Engineer: The target is a retroviral aspartyl protease from Eubacteriales.

Target sequence: MNIYYYDKLICTSIRITSNGNTKIINNVVIDTGAVESILSSIAVKDIGIKITASDKTAVTRGAGGGKMRFFYKTIDELEIGDTILKNVKMDFGNIDPSGEINGLIGLDLLKLLHAVIDIDIPFIYLKRD

Starting nanobody: QVQLQESGGGLVQAGGSLRLSCAKSGRGYRTFIMGWFRQAPGKEREFVAAIYWIGGSTNYADSVKGRFTILRDKGMNTAYLQMNSLEPEDTAVYYCAADLLRPGTGRLKTFWGQGTQVTVSS

Predicted structure:
Amino acid sequence: MNIYYYDKLICTSIRITSNGNTKIINNVVIDTGAVESILSSIAVKDIGIKITASDKTAVTRGAGGGKMRFFYKTIDELEIGDTILKNVKMDFGNIDPSGEINGLIGLDLLKLLHAVIDIDIPFIYLKRD
Amino acid sequence: QVQLQESGGGLVQAGGSLRLSCAKSGRGYRTFIMGWFRQAPGKEREFVAAIYWIGGSTNYADSVKGRFTILRDKGMNTAYLQMNSLEPEDTAVYYCAADLLRPGTGRLKTFWGQGTQVTVSS
């Protein structure tokens, strides 16, 4: 699985399918310090991943001085490396207004992928079995 | 439990500088925004500055643009507010705030520090 450095962060690209639409999401950070993964709501809006009446949401006036929304939604497919995960539950939110960072892959997905991270090449090996 | 620990407040002459720190501790929540608010006596709490934790984007109140800088150290789970060219009107209790996500819920919760006094003398 190919990874790259972006602004001193280890990143990868993923492919998401939802509502019959597919998009490649770049600059998704590999974050072993994160228990759960999250994607940018801005990065996925154009393929129909957005707040609907049935979604768990939070809208708060927060530390940024304005209203924020985060939501939790099941997506149809997530492809990372050679692995396709189906019916993936993900958090979504406006994690980077600049749009440069589009998500985090945390321990939930890294463990599911059986990932071995080589930070020197860099590269992620996915154990087969 | 989650706690926000503020430090760096104090007394300073007009035109001087201070650096505030806010360290997050505790488990079970993920930081998305850290920011600073202030409250002067007899006034409502007002927004000062915030930083988005992952990408580092910043937002400032107009009254502090160009004078204050918010910074983050993700490894220390700490935000800093560098306050330069301080004016007597900057005198207030400064509160750290953090928007933290409880994973798997789509819900943010805002946590607040106890506040630190900044006093700018003329």
């Amino acid at each position: 699985m190919n990874i790259y450095y972006y602004d001193k962060l280890i990143c990868t690209s993923i492919r998401i399918t939802s509502n019959g639409n597919t998009k490649i999401i770049n600059n998704v950070v590999i974050d072993t310090g994160a228990v759960e993964s999250i994607l940018s709501s801005i990065a996925v809006k154009d393929i129909g991943i957005k707040i609907t009446a049935s979604d768990k949401t939070a809208v708060t006036r927060g530390a940024g001085g304005g209203k924020m929304r985060f939501f939790y939604k099941t997506i149809d497919e997530l492809e990372i490396g050679d692995t396709i995960l189906k019916n993936v539950k993900m958090d979504f939110g406006n994690i980077d207004p600049s749009g440069e960072i589009n998500g985090l892959i945390g321990l939930d997905l890294l463990k599911l992928l059986h990932a071995v991270i080589d930070i020197d090449i860099p590269f992620i090996y996915l154990k087969r079995d | 439990q989650v706690q926000l620990q503020e430090s760096g407040g104090g007394l300073v002459q007009a035109g001087g500088s201070l650096r505030l720190s806010c360290a997050k501790s505790g488990r079970g929540y993920r930081t998305f925004i850290m920011g600073w608010f202030r409250q002067a006596p007899g006034k409502e709490r007002e927004f000062v500055a915030a930083i988005y934790w992952i990408g580092g984007s910043t937002n400032y109140a107009d009254s502090v643009k160009g004078r204050f800088t918010i910074l983050r150290d993700k490894g220390m789970n700490t935000a800093y507010l560098q306050m330069n060219s301080l004016e007597p009107e900057d005198t207030a209790v400064y509160y750290c705030a953090a928007d933290l996500l409880r994973p798997g819920t789509g819900r943010l919760k805002t946590f607040w520090g106890q506040g630190t006094q900044v006093t700018v003398s003329s």

Analyst: All structures and binding effects here are computed, and none is measured.

Engineer: Numbering sequentially along each chain, the first round is G35M/Y52R/D99N, in the nanobody's CDR1, CDR2 and CDR3. What do the old residues touch?

Analyst: The start has no reliable placement on the target, so no contacts can be assigned. The combination is predicted to be deleterious. The variant is just as unsettled, leaving no structural explanation, and the start remains the baseline.

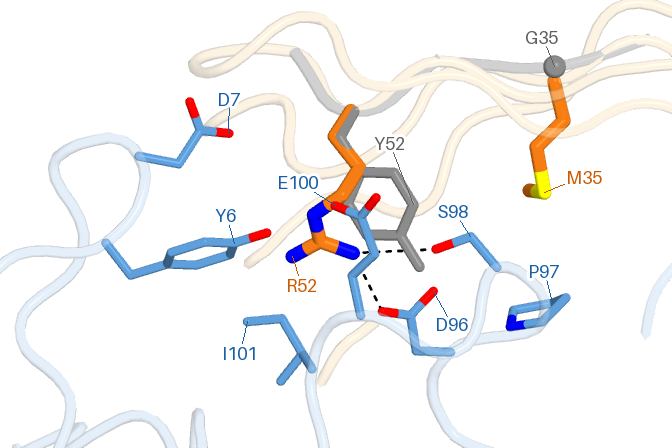
Y52R and G35M near target D96, P97 and S98, with old side chains gray, new ones orange and target residues blue. The close-ups each come from a single predicted structure, whose polar contacts are dashed; the discussion ignores those that don't recur across predictions.

Engineer: What about I54M/D99E, in CDR2 and CDR3, again with no known contacts?

Analyst: Predicted affinity is lower. Methionine is more flexible than isoleucine and glutamate is longer than aspartate, but there is still no trustworthy pose to show whether either matters. We keep the baseline.

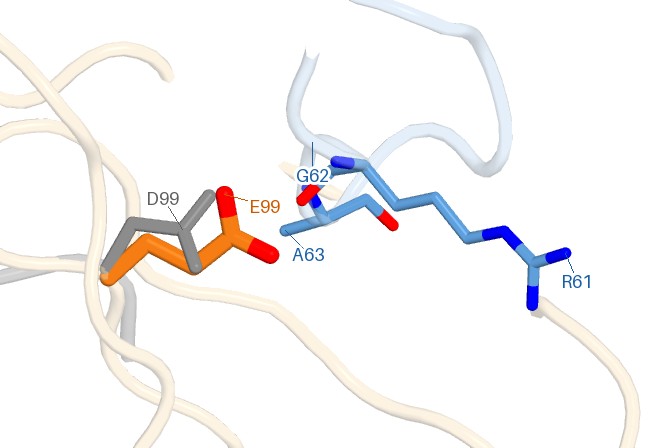
D99E near target R61, G62 and A63.

Engineer: On that same unplaced baseline, I33A/G55S/G106A changes each CDR.

Analyst: The modelled interface improves, and a credible pose appears. Binder A33 grazes target A63, S55 hydrogen-bonds to target S98 and rests against E100, and A106 lies against target E36 and I38. An added hydroxyl and methyl plausibly give the former glycines something to hold with, though no swap can be credited alone. All three enter the baseline.

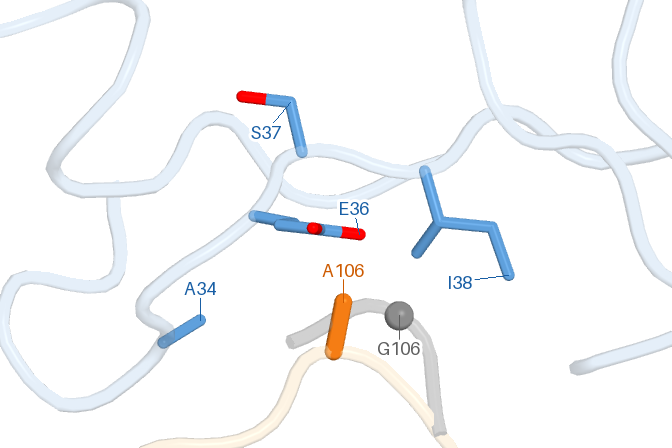
G106A near target A34, E36, S37 and I38.

Engineer: Next is D99N/L101F/L108F, all in CDR3. D99 sits against target G62, A63 and M68 and hydrogen-bonds to the A63 backbone. L101 contacts target L104, and L108 meets target M68 and I95.

Analyst: Predicted affinity is far lower, and the pose becomes unreliable. The aromatic rings may be too bulky, or asparagine may accept the backbone hydrogen bond less well than aspartate. These possibilities can't be separated, and the swaps are dropped.

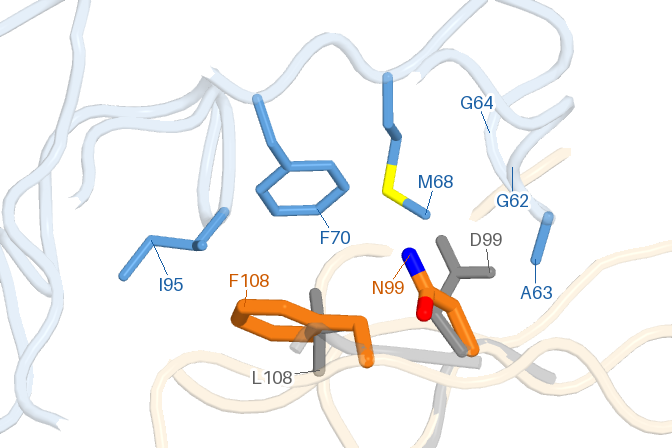
D99N and L108F on the earlier pose, near target G62, A63, M68 and I95.

Engineer: And T31I/L101A? T31 in CDR1 has no consistent partner, while L101 touches target L104.

Analyst: This pair is predicted to be beneficial and joins the baseline. Neither new side chain makes a lasting contact. Elsewhere, binder I54 now meets target L104, Y52 meets target D96, and framework F37 meets target G65, while binder S55 and A106 lose target E100 and E36, respectively. Shrinking position 101 may let the nanobody settle differently, but I31 could contribute too.

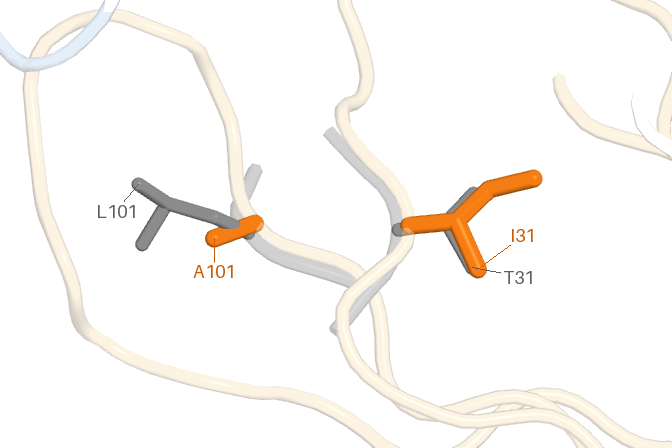
L101A and T31I, with no target residue close enough to draw.

Engineer: Then comes F32Y/P103L. F32 in CDR1 leans on target I95 and L104, and P103 in CDR3 forms a main-chain hydrogen bond with target V35.

Analyst: The modelled interface deteriorates, so the baseline stands. Y32 keeps target L104 but loses I95, and L103 has no stable contact. A hydroxyl may suit that hydrophobic patch poorly, and proline may have held the loop in shape for backbone pairing. Either could account for the result.

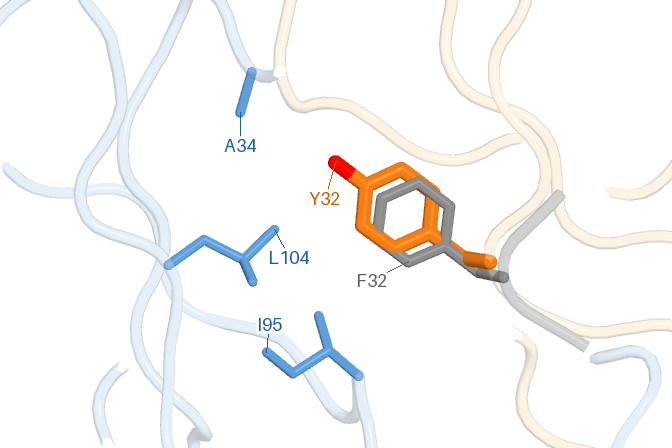
F32Y near target A34, I95 and L104.

Engineer: What does L108T do alone? That CDR3 leucine currently rests on target M68.

Analyst: Predicted affinity is much higher. T108 only brushes target M68 and F70, but its neighbor R107 now lies against target Y72 and forms a salt bridge with D91. Binder F32 gives up target I95. The likely benefit is indirect, with a smaller, more polar residue letting the loop position its arginine. T108 is carried forward.

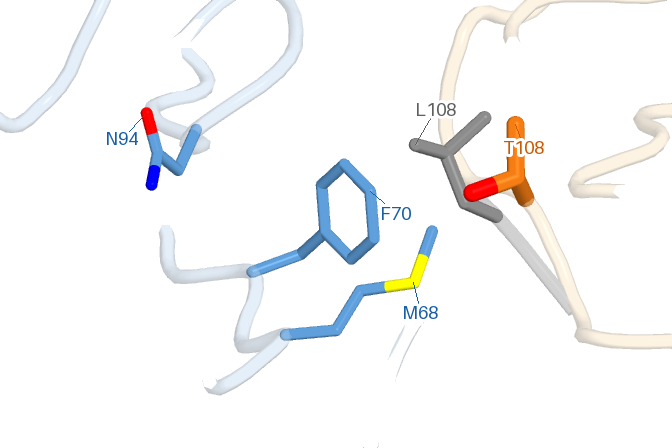
L108T near target M68, F70 and N94.

Engineer: A106G restores the original CDR3 glycine, removing the methyl that contacts target I38.

Analyst: It is predicted to be strongly deleterious. The pose shifts, leaving G106 in faint contact with target F70, F71 and Y72. Binder R30 trades its salt bridge with target D31 for contacts with E36 and I38, and binder F37 and Y52 lose target G65 and D96. Alanine probably both anchors the loop and limits its flexibility, so it stays.

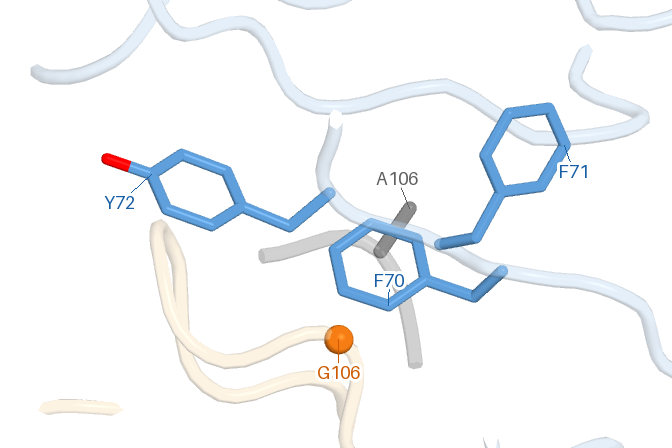
A106G near target F70, F71 and Y72.

Engineer: Now G104D/R107L, also in CDR3. Binder G104 pairs its backbone with target V35 and E36. R107 contacts target F70 and Y72 and bridges to D91.

Analyst: The modelled interface deteriorates sharply, with no dependable pose left. Leucine cannot form the salt bridge, and aspartate adds bulk and charge where the backbones meet. Both are plausible causes, and neither swap is kept.

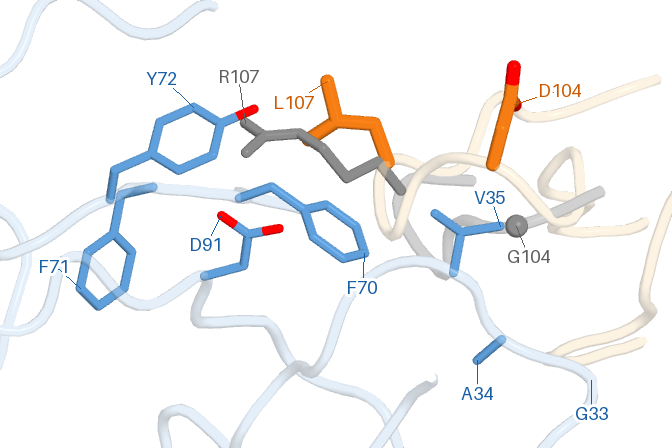
R107L and G104D near target V35, F70, Y72 and D91.

Engineer: How about A97M/D99Y? Both CDR3 residues touch target A63. D99 also bonds to its backbone and contacts target G62 and M68.

Analyst: Predicted affinity falls a long way, and the nanobody can no longer be placed with confidence. Both replacements are larger and may crowd the target's glycine-rich loop. Every variant replacing D99 has fared worse, though always with other swaps present. The baseline is unchanged.

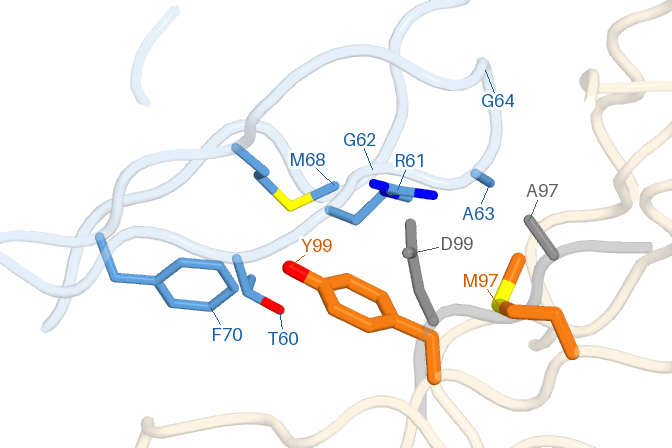
D99Y and A97M near target R61, G62, A63 and M68.

Engineer: G104L comes by itself, at the glycine whose backbone bonds to target V35 and E36.

Analyst: That swap is predicted to be deleterious. Binder L104 only grazes target V35, and the backbone pairing is gone. Glycine probably permits a close approach or a loop shape that side chains hinder, which would also fit the earlier aspartate variant. We retain glycine.

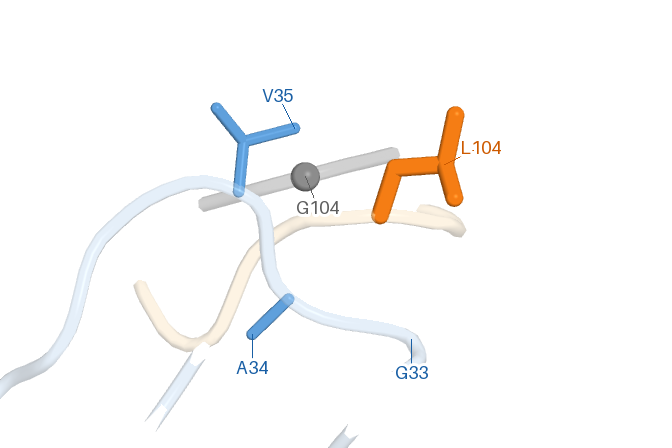
G104L near target G33, A34 and V35.

Engineer: In CDR2, S57 hydrogen-bonds to target D96 and S98. What happens with S57N?

Analyst: Predicted affinity is lower, so serine stays. N57 still bonds to target S98 and sits against it, but loses the bond to D96. The short hydroxyl seems to fit between these partners better than a longer amide.

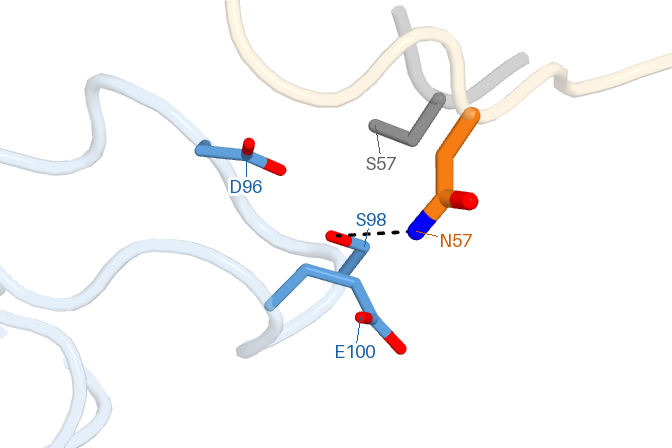
S57N near target D96, S98 and E100.

Engineer: Consider T105I/R107K/T110I in CDR3. T105 skims target E36, R107 bridges to target D91 beside F70 and Y72, and T110 hydrogen-bonds to the backbone of target R61.

Analyst: The modelled interface deteriorates greatly, and the set is discarded. I105 finds no steady partner. K107 touches target A58 and F70 without the salt bridge, and I110 touches target R61 and G62 without the hydrogen bond. Binder R30 gains a bond to the target G33 backbone, but F37, Y52 and D99 lose target G65, D96 and M68, respectively. Positive charge alone may not replace arginine's reach and flat end group, though losing the hydroxyls could matter as much.

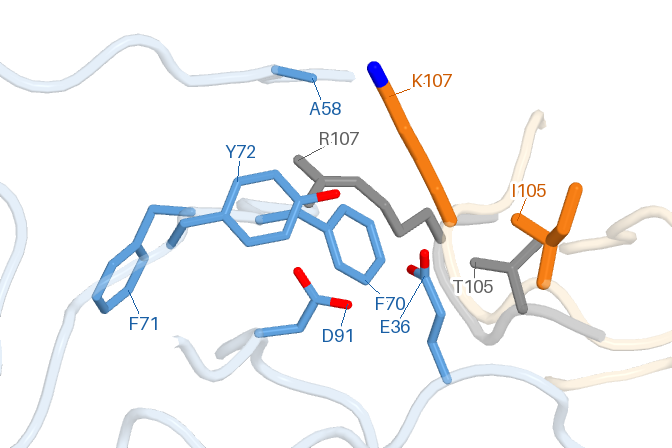
R107K and T105I near target E36, A58, F70, Y72 and D91.

Engineer: R30Y/Y52L/A97T spans the CDRs. R30 forms a salt bridge with target D31, Y52 lies on target D96 and P97, and A97 touches target A63.

Analyst: Together they are predicted to be highly deleterious, and no convincing pose remains. They remove a charge, take away a ring that suits packing against proline, and add branching beside the target loop. Any of these might be responsible. The baseline holds.

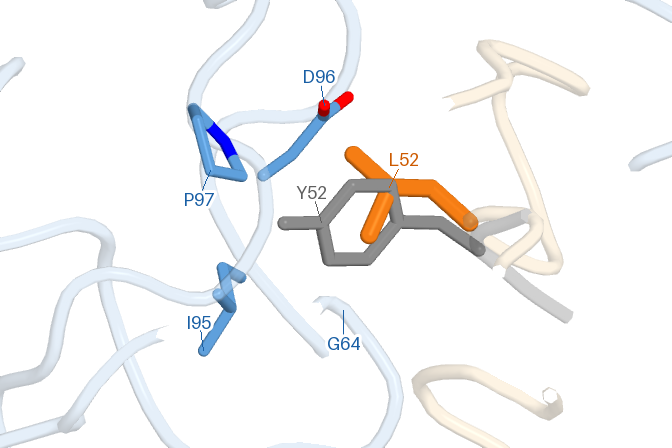
Y52L near target G64, I95, D96 and P97.

Engineer: And R30N/F32V/S55T? R30 pairs with target D31, F32 contacts target L104, and S55 in CDR2 now hydrogen-bonds to target D96.

Analyst: Predicted affinity drops steeply, again without a reliable pose, so these are left out. Asparagine cannot make the salt bridge, valine may fall short of target L104, and threonine's methyl may disturb the hydroxyl's position. Both variants replacing R30 fare badly, but neither isolates it.

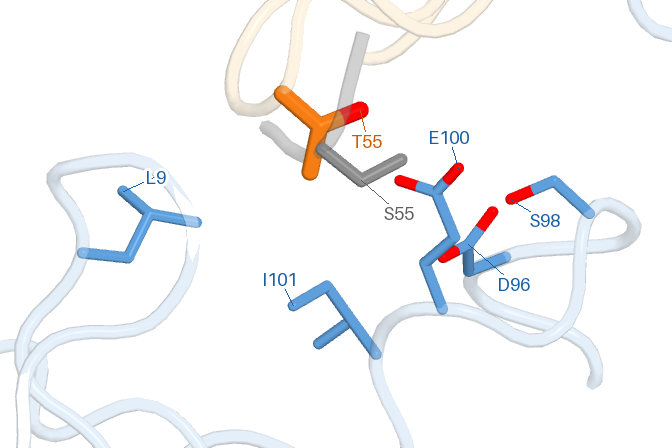
S55T near target L9, D96, S98 and E100.

Engineer: Which design comes out best overall?

Analyst: The one carrying T31I/I33A/G55S/L101A/G106A/L108T. Its predicted affinity is far higher than the start's, and its modelled interface is moderately confident.

Final sequence: QVQLQESGGGLVQAGGSLRLSCAKSGRGYRIFAMGWFRQAPGKEREFVAAIYWISGSTNYADSVKGRFTILRDKGMNTAYLQMNSLEPEDTAVYYCAADLARPGTARTKTFWGQGTQVTVSS

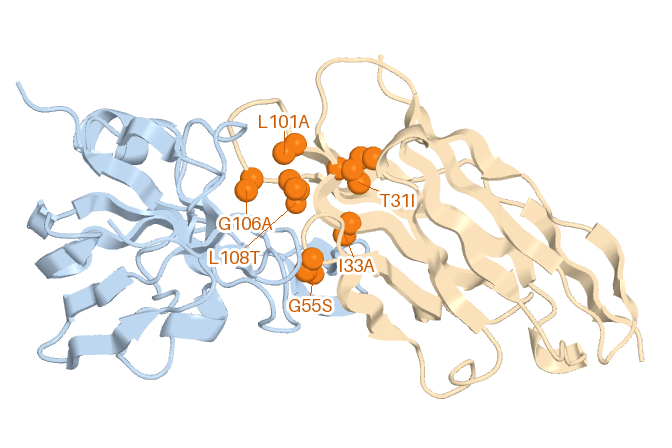
The whole final complex, with the target pale blue, the binder pale orange and side chains that differ from the start as orange spheres.

Engineer: So what does this target want from a binder?

Analyst: The predictions favor a compact CDR3, with glycine at 104 for backbone pairing with target V35 and E36, alanine at 106 against target I38, and threonine rather than leucine at 108. In CDR2 they favor serine at 57, bonding to target D96 and S98. Those preferences rest on single swaps.

The rest is inferred from combined swaps and contacts. Binder R107 and R30 pair with target D91 and D31. The target loop from R61 to G65 takes backbone hydrogen bonds from binder N59, D99 and T110, and rests against small A50 and A97 and the framework rings F37 and F47. Binder Y52 covers target D96 and P97, with S55 bonding to D96. Hydrophobic F32 and I54 meet target L104, and I54 also reaches target L9 and I101.

The predictions argue against adding bulk at binder positions 97, 99, 101, 104 and 108, replacing the salt-bridging arginines, lengthening the CDR2 serines, or stripping position 106 back to glycine.